Nanobody variants against steroid delta-isomerase

The nanobody covered a mixed surface on steroid delta-isomerase from the Bacteroidota/Chlorobiota group: one face of a helix, neighbouring strands and loops, and the C-terminal tail. Methionine, phenylalanine and isoleucine made up its hydrophobic part, with lysines, glutamates and serines alongside. Nothing was measured in the laboratory: the structures were predicted, and each effect was judged from the computed interface.

Target sequence: MKKLFLLCSMLGSFSLLAQKNSPTDLAQQQLKAYNQRNIEAFLEPYSDSVKVYEFPNKLMYKGKETMRKSYAEMFKSFPELNCTLKSRVVVGNTVIDEEKVFIKKGTPLIHAVAIYKIALGKIQEVYFISEK

Starting nanobody: QWQLVESGGGLVQAGGSLRLSCTASGFTFSLALMAWYRQTAGNEREWVAFIFPDGMKFYAKSVKGRFTISRDNAKNTVYLQMNSLKPEDTAVYYCATLSSSKDYGDFDHWGQGTPVTVSS

In silico complex, binder last:
Amino acid sequence: MKKLFLLCSMLGSFSLLAQKNSPTDLAQQQLKAYNQRNIEAFLEPYSDSVKVYEFPNKLMYKGKETMRKSYAEMFKSFPELNCTLKSRVVVGNTVIDEEKVFIKKGTPLIHAVAIYKIALGKIQEVYFISEK
Amino acid sequence: QWQLVESGGGLVQAGGSLRLSCTASGFTFSLALMAWYRQTAGNEREWVAFIFPDGMKFYAKSVKGRFTISRDNAKNTVYLQMNSLKPEDTAVYYCATLSSSKDYGDFDHWGQGTPVTVSS
Repeated sequence: MKKLFLLCSMLGSFSLLAQKNSPTDLAQQQLKAYNQRNIEAFLEPYSDSVKVYEFPNKLMYKGKETMRKSYAEMFKSFPELNCTLKSRVVVGNTVIDEEKVFIKKGTPLIHAVAIYKIALGKIQEVYFISEK
Repeated sequence: QWQLVESGGGLVQAGGSLRLSCTASGFTFSLALMAWYRQTAGNEREWVAFIFPDGMKFYAKSVKGRFTISRDNAKNTVYLQMNSLKPEDTAVYYCATLSSSKDYGDFDHWGQGTPVTVSS
């Protein structure tokens, strides 16, 4: 007869890791903050040195402080700004969000894709695709 | 006291190209969403393109693939490169911004317009 004691502590460790720093959680966190127009909550998931590209590799800007200036102005300017997540694909540390963005009455709905690359618990790179 | 000044309009044959410019003053251009609109006689202004402060670009379906919006923040200038022009692109083209002043109680801020005529 083999005697074996079960270890319960391993489940707690797994749950803690799943609750923190998941690529999906970071993408969702910034999306929620965007829709609240809450600039500090929006920036929290981003690296201080984040790089933002037009897909595939055209650098548009870098740094969280440049991002702060642009998005703070956008949130102030458009009190009805809302991004609807249409679909999401997750592969490892990459999140791909298909989005529809409402800016204001009288302007067209914007259709875009955002690709987030996560490392070190933060969004390090963003790649945007828009309809051409 | 904001100012938007469009230039570069004119008469061009179908299939031709024009480059419009809009020079801005009186606000922080690098933080503004800039837009191009156009208007034909008797109609409302039609959105053509947006460019966000971060460089994201969006186009009306009627101009996608033919028009390119761009900005030069050092020169406070937004551009519209218009290629493969068609007679239906004939309009007065307006540069516009959403003002950053006072929580946007005001709507768009517009230039005087630059007329574009595309002959067949």

Numbering is sequential along each chain, with no antibody scheme. In the starting model, the binder's CDR2 laid F50, F52 and F58 across a patch including target M74, I103 and I110, while its D54 and M56 met target M60. In CDR1, L31 rested on target K69 and E73. Binder K64 and D108 formed salt bridges with target E131 and K104, respectively. Each candidate carried mutations in the binder and was compared with the parent sequence, the best design up to that point.

1. The first candidate changed F to N at position 50, F to W at position 52 and L to Y at position 98. The predicted effect was strongly negative, and the binder could not be placed reliably. The two CDR2 phenylalanines had shared target I103, while L98 in CDR3 only grazed target F78. Shrinking one hydrophobic residue and enlarging two others may have spoiled the fit, but their contributions could not be separated.

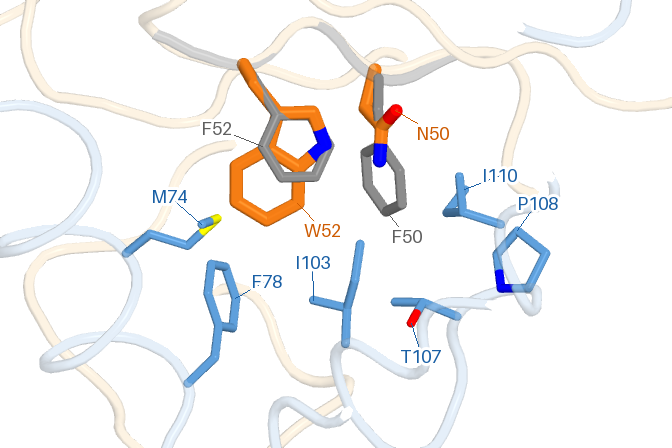
F to N at position 50 and F to W at position 52, overlaid on the parent pose near target M74, I103 and I110, with old side chains gray, new ones orange and target residues blue. Each close-up shows one of several predicted models, with close polar atoms joined by dashes; only those that persist from model to model count as bonds in the text.

2. Changing A to F at position 32 in CDR1 had a large positive predicted effect. Alanine had made no consistent contact, whereas the ring lay against target E73, probably covering the aliphatic part of that helical side chain. Binder F58 also reached target A112, and binder S99 gained a hydrogen bond to the target S77 backbone, although binder L33 left target F78. This candidate became the parent sequence.

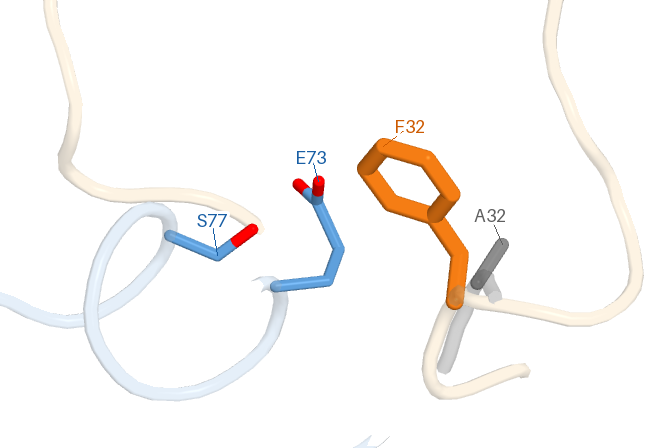
A to F at position 32, beside target E73 and S77.

3. For K to N at position 57 with S to L at position 100, the predicted effect was negative. In CDR2, asparagine removed a like charge near target K58 and traded a backbone hydrogen bond to target S130 for a hydrogen bond to K132. In CDR3, leucine kept the serine's contacts and added packing on target K104. However, binder S99 and S101 lost backbone hydrogen bonds to target K104 and S77, respectively, which may have outweighed new contacts with target K76.

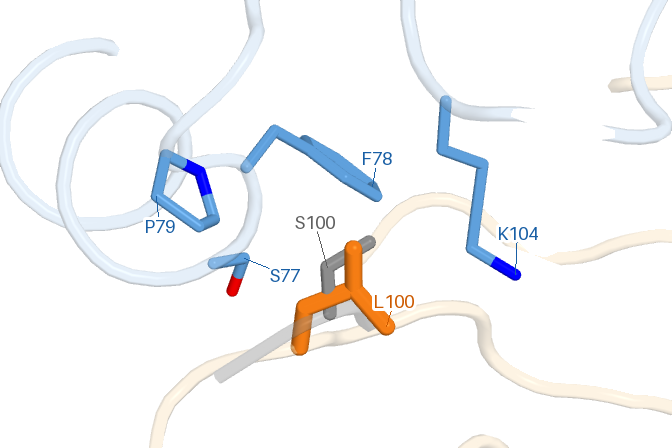
S to L at position 100, with target S77, P79 and K104.

4. This candidate paired F to K at position 32 with S to P at position 101, and its predicted effect was strongly negative. Lysine replaced the ring's packing on target E73 with a salt bridge. Proline, which has no amide hydrogen and restricts the backbone, touched target P79 but lost the main-chain hydrogen bond with target S77. Either mutation could have been responsible.

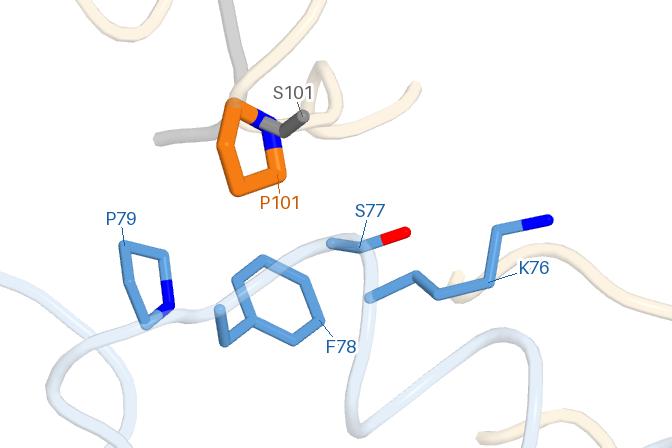
S to P at position 101, near target S77 and P79.

5. Three mutations came together: L to I at position 33, S to A at position 99 and D to L at position 108. The predicted effect was heavily negative, with no dependable binding geometry. L33 in CDR1 had scarcely met the target, but in CDR3, S99 had hydrogen-bonded to target S77 and D108 had paired with target K104. Removing the hydroxyl and the carboxylate was a plausible, unconfirmed cause.

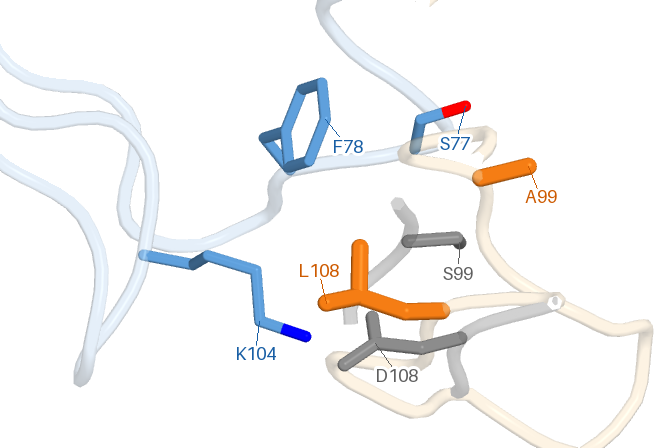
S to A at position 99 and D to L at position 108, overlaid on the parent pose beside target S77, F78 and K104.

6. On its own, L to F at position 98 produced a large negative predicted effect. This CDR3 leucine had rested against target F78, and the ring kept that contact while also reaching target K104. Next door, binder S99 lost its hydrogen bonds to target S77 and K104, and binder S100 came off target P79. The extra bulk seemed to displace the adjoining loop.

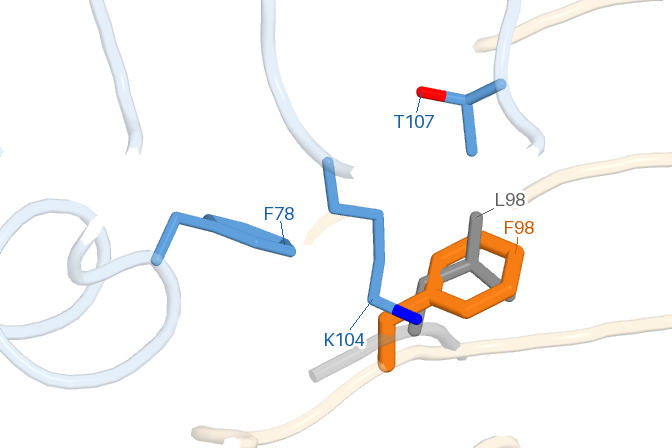
L to F at position 98, among target F78, K104 and T107.

7. With L to Y at position 98 alone, the predicted effect was again strongly negative. Tyrosine touched target S77 and K104 as well as F78, yet binder S99 lost the same hydrogen bonds, and binder S101 lost its backbone bond with target S77. Both aromatic residues apparently gained packing at their neighbours' expense.

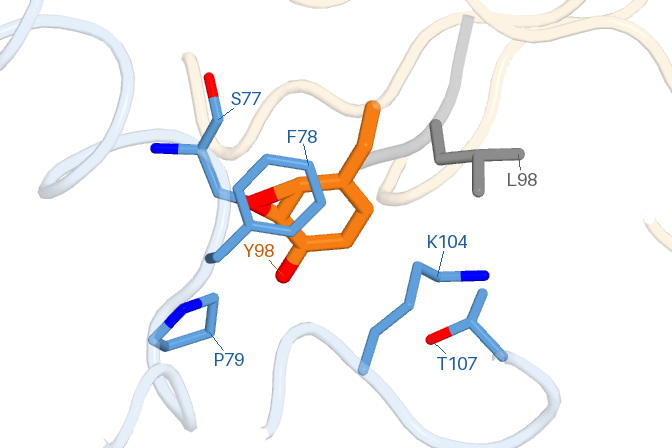
L to Y at position 98, with target S77, F78 and K104.

8. Combining L to N at position 31 with F to H at position 58 gave a markedly negative predicted effect. Asparagine in CDR1 kept target E73 but lost K69, and histidine in CDR2 kept target I110 and S130 but lost A112. Each put a more polar group where a hydrophobic one had packed, a likely cost that new contacts with target S70 and S77 did not offset.

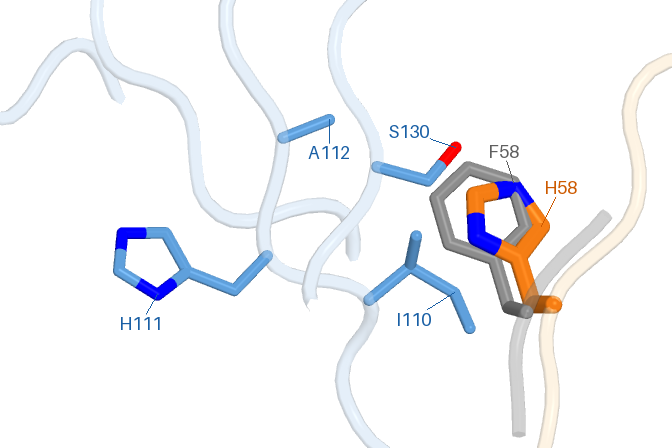
F to H at position 58, near target I110, A112 and S130.

9. The next candidate carried L to Y at position 31, F to Y at position 32 and S to L at position 101. Its predicted effect was strongly negative. Binder Y31 no longer reached target K69, and Y32 only brushed target E73 and S77. Binder L101 lay against target K76 and S77 without the serine's backbone hydrogen bond, and binder Y104 lost its bond to target E73. The hold on the helix appeared to loosen in several places at once.

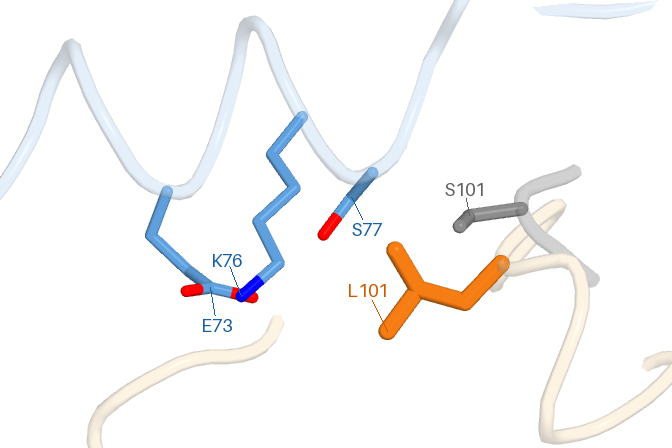
S to L at position 101, beside target E73, K76 and S77.

10. When G to L at position 55, L to I at position 98 and Y to D at position 104 were combined, the predicted effect was severely negative. No trustworthy pose emerged, so only the old contacts offered clues. Binder Y104 had hydrogen-bonded to target E73 and leaned on K76, and an aspartate there might repel the glutamate. Replacing the flexible CDR2 glycine or putting a beta-branched residue against target F78 might also have strained the loops.

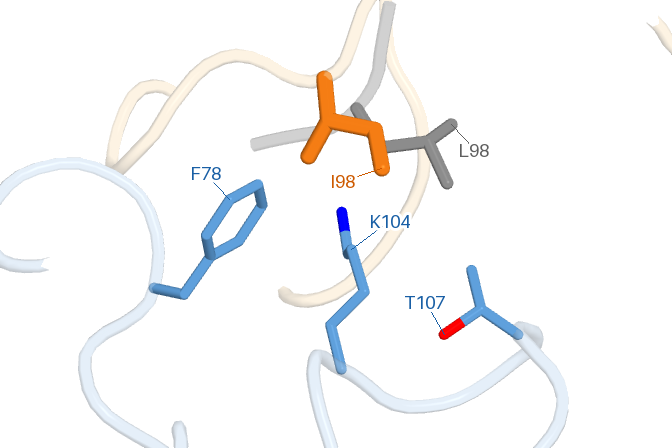
L to I at position 98, with target F78, K104 and T107.

11. The mutations F to Y at position 52 and S to Y at position 101 had a large negative predicted effect and left the binder's placement uncertain. Binder F52 had sat against target M74 and I103, hydrophobic partners with little to offer a hydroxyl. Binder S101 had lain close against target S77, where a ring might not fit. Neither explanation was tested separately.

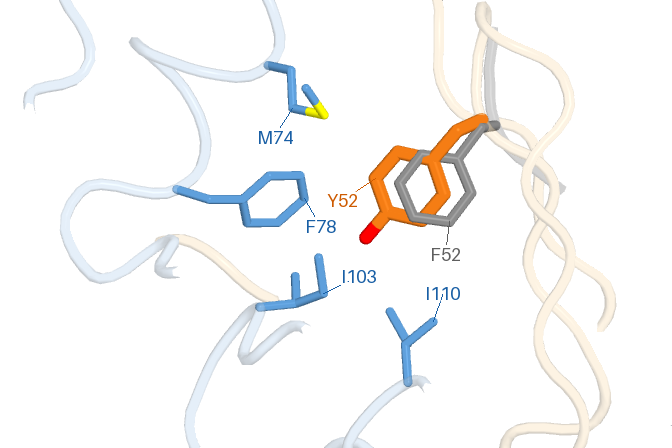
F to Y at position 52, among target M74, F78 and I103.

12. Here L to Y at position 98 accompanied S to K at position 100. The predicted effect was strongly negative, and the complex could not be modelled with confidence. The original residues had contacted target F78, S77 and P79. Since the tyrosine had already done badly alone, this result said little about the lysine.

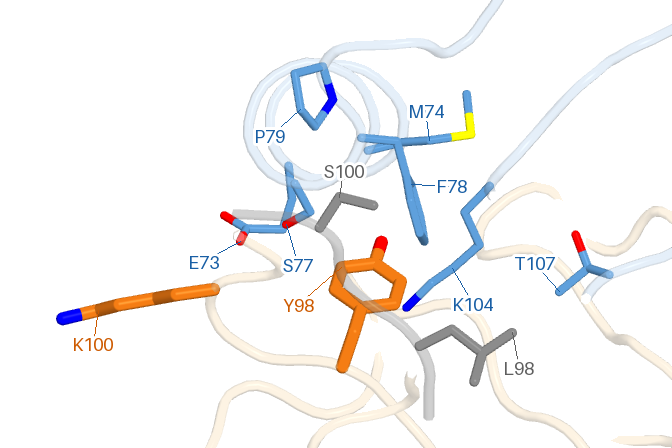
L to Y at position 98 and S to K at position 100, near target S77, F78, P79 and K104.

13. For M to R at position 56 with F to Y at position 107, the predicted effect was positive. Arginine in CDR2 preserved the methionine's packing on target M60 and F128, presumably through its long aliphatic stem. In CDR3, F107 had only skimmed target K104, and tyrosine made no lasting contact. The gain may have been indirect: binder L33, P53 and D54 picked up target F78, S70 and M60, respectively, although binder S99 lost its bond to target S77. Both mutations entered the parent sequence.

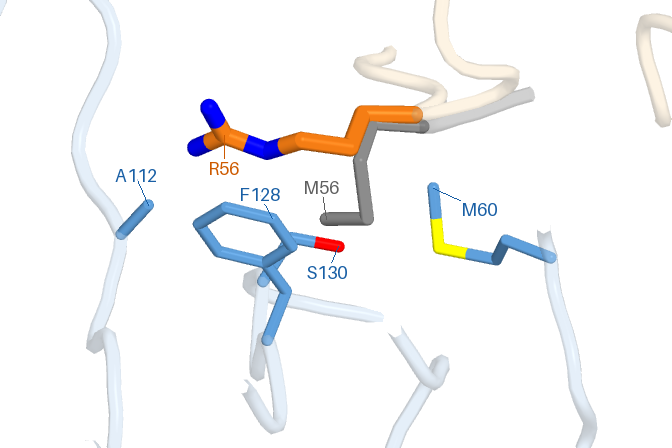
M to R at position 56, beside target M60 and F128.

14. Together, K to T at position 57, D to E at position 103 and D to G at position 106 gave a positive predicted effect. Threonine gave up the backbone hydrogen bond to target S130 but removed a positive charge near target K58. In CDR3, glutamate retained the packing and salt bridge with target K76, while position 106 had no stable contact before or after. Reduced repulsion may have helped, though removing that charge had not been enough in candidate 3. All three mutations were carried forward.

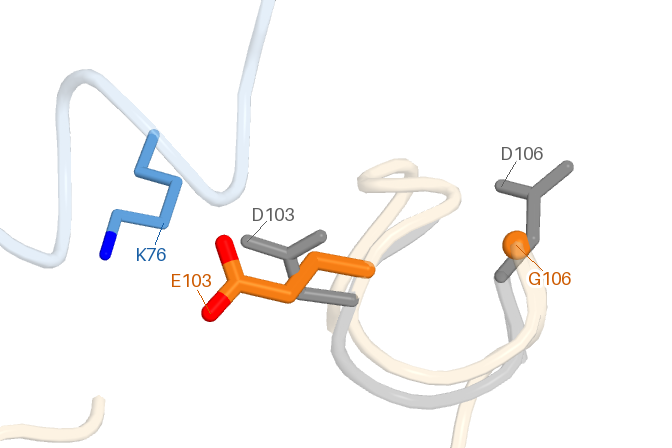
D to E at position 103 and D to G at position 106, with target K76.

15. Changing L to I at position 31 and S to G at position 101 had a strongly negative predicted effect. Isoleucine kept target E73 but lost K69, as asparagine and tyrosine had. Glycine retained the backbone hydrogen bond with target S77 but not the packing. Binder S100 also lost a hydrogen bond to target K104, and binder Y104 left target K76, perhaps because the loop had become more flexible.

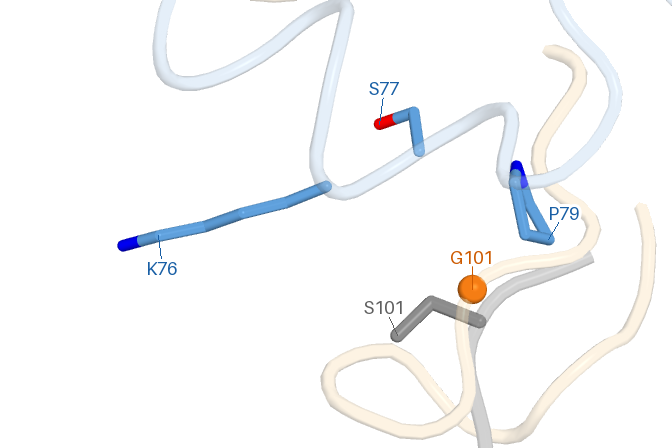
S to G at position 101, near target K76, S77 and P79.

16. For the single mutation S to Y at position 99, the predicted effect was large and negative. Serine had made only glancing contact with target S77, F78 and K104. Tyrosine pressed against target S77, while binder S101 lost its backbone hydrogen bond to that residue and binder P53 left target M74. A small side chain here probably let CDR3 sit close to the end of the helix.

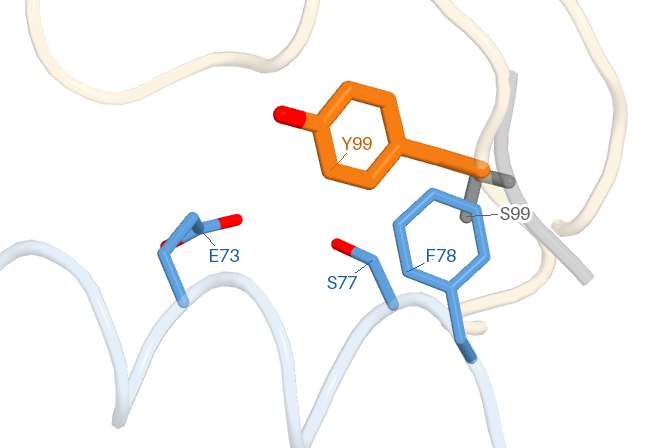
S to Y at position 99, beside target E73, S77 and F78.

Candidate 14 was the best design overall, with a confidently predicted interface that ranked far above the starting one. It differed from the start by carrying F32, R56, T57, E103, G106 and Y107.

Final nanobody: QWQLVESGGGLVQAGGSLRLSCTASGFTFSLFLMAWYRQTAGNEREWVAFIFPDGRTFYAKSVKGRFTISRDNAKNTVYLQMNSLKPEDTAVYYCATLSSSKEYGGYDHWGQGTPVTVSS

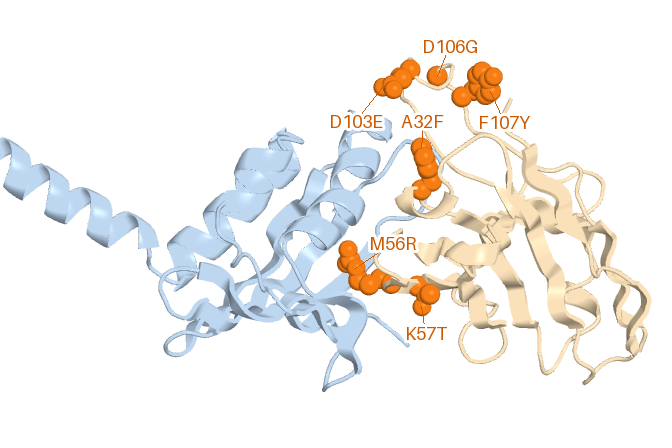
The whole final complex, with the target pale blue, the binder pale orange and the side chains that differ from the start as orange spheres.

Against the target's helix, the predictions favored hydrophobic packing from CDR1: leucine at binder position 31, spanning target K69 and E73, and phenylalanine at 32, the only gain traced to a single mutation. Over the hydrophobic patch, the best design kept binder W47 on target P108 and phenylalanines at 50, 52 and 58 across target M74, I103 and I110. More polar replacements for those phenylalanines fared badly, though always alongside other mutations. A long side chain at binder position 56, methionine or arginine, covered target M60 and F128.

In CDR3, the predictions favored leucine at 98 against target F78, followed by serines at 99 to 101 that allowed backbone hydrogen bonding with target S77. Polar partners completed the interface: binder E103, D108 and K64 paired with target K76, K104 and E131, respectively, and binder Y104 hydrogen-bonded to target E73. The clearest thing to avoid was an aromatic side chain at binder position 98 or 99, where added packing came with the loss of the loop's hydrogen bonds to the target.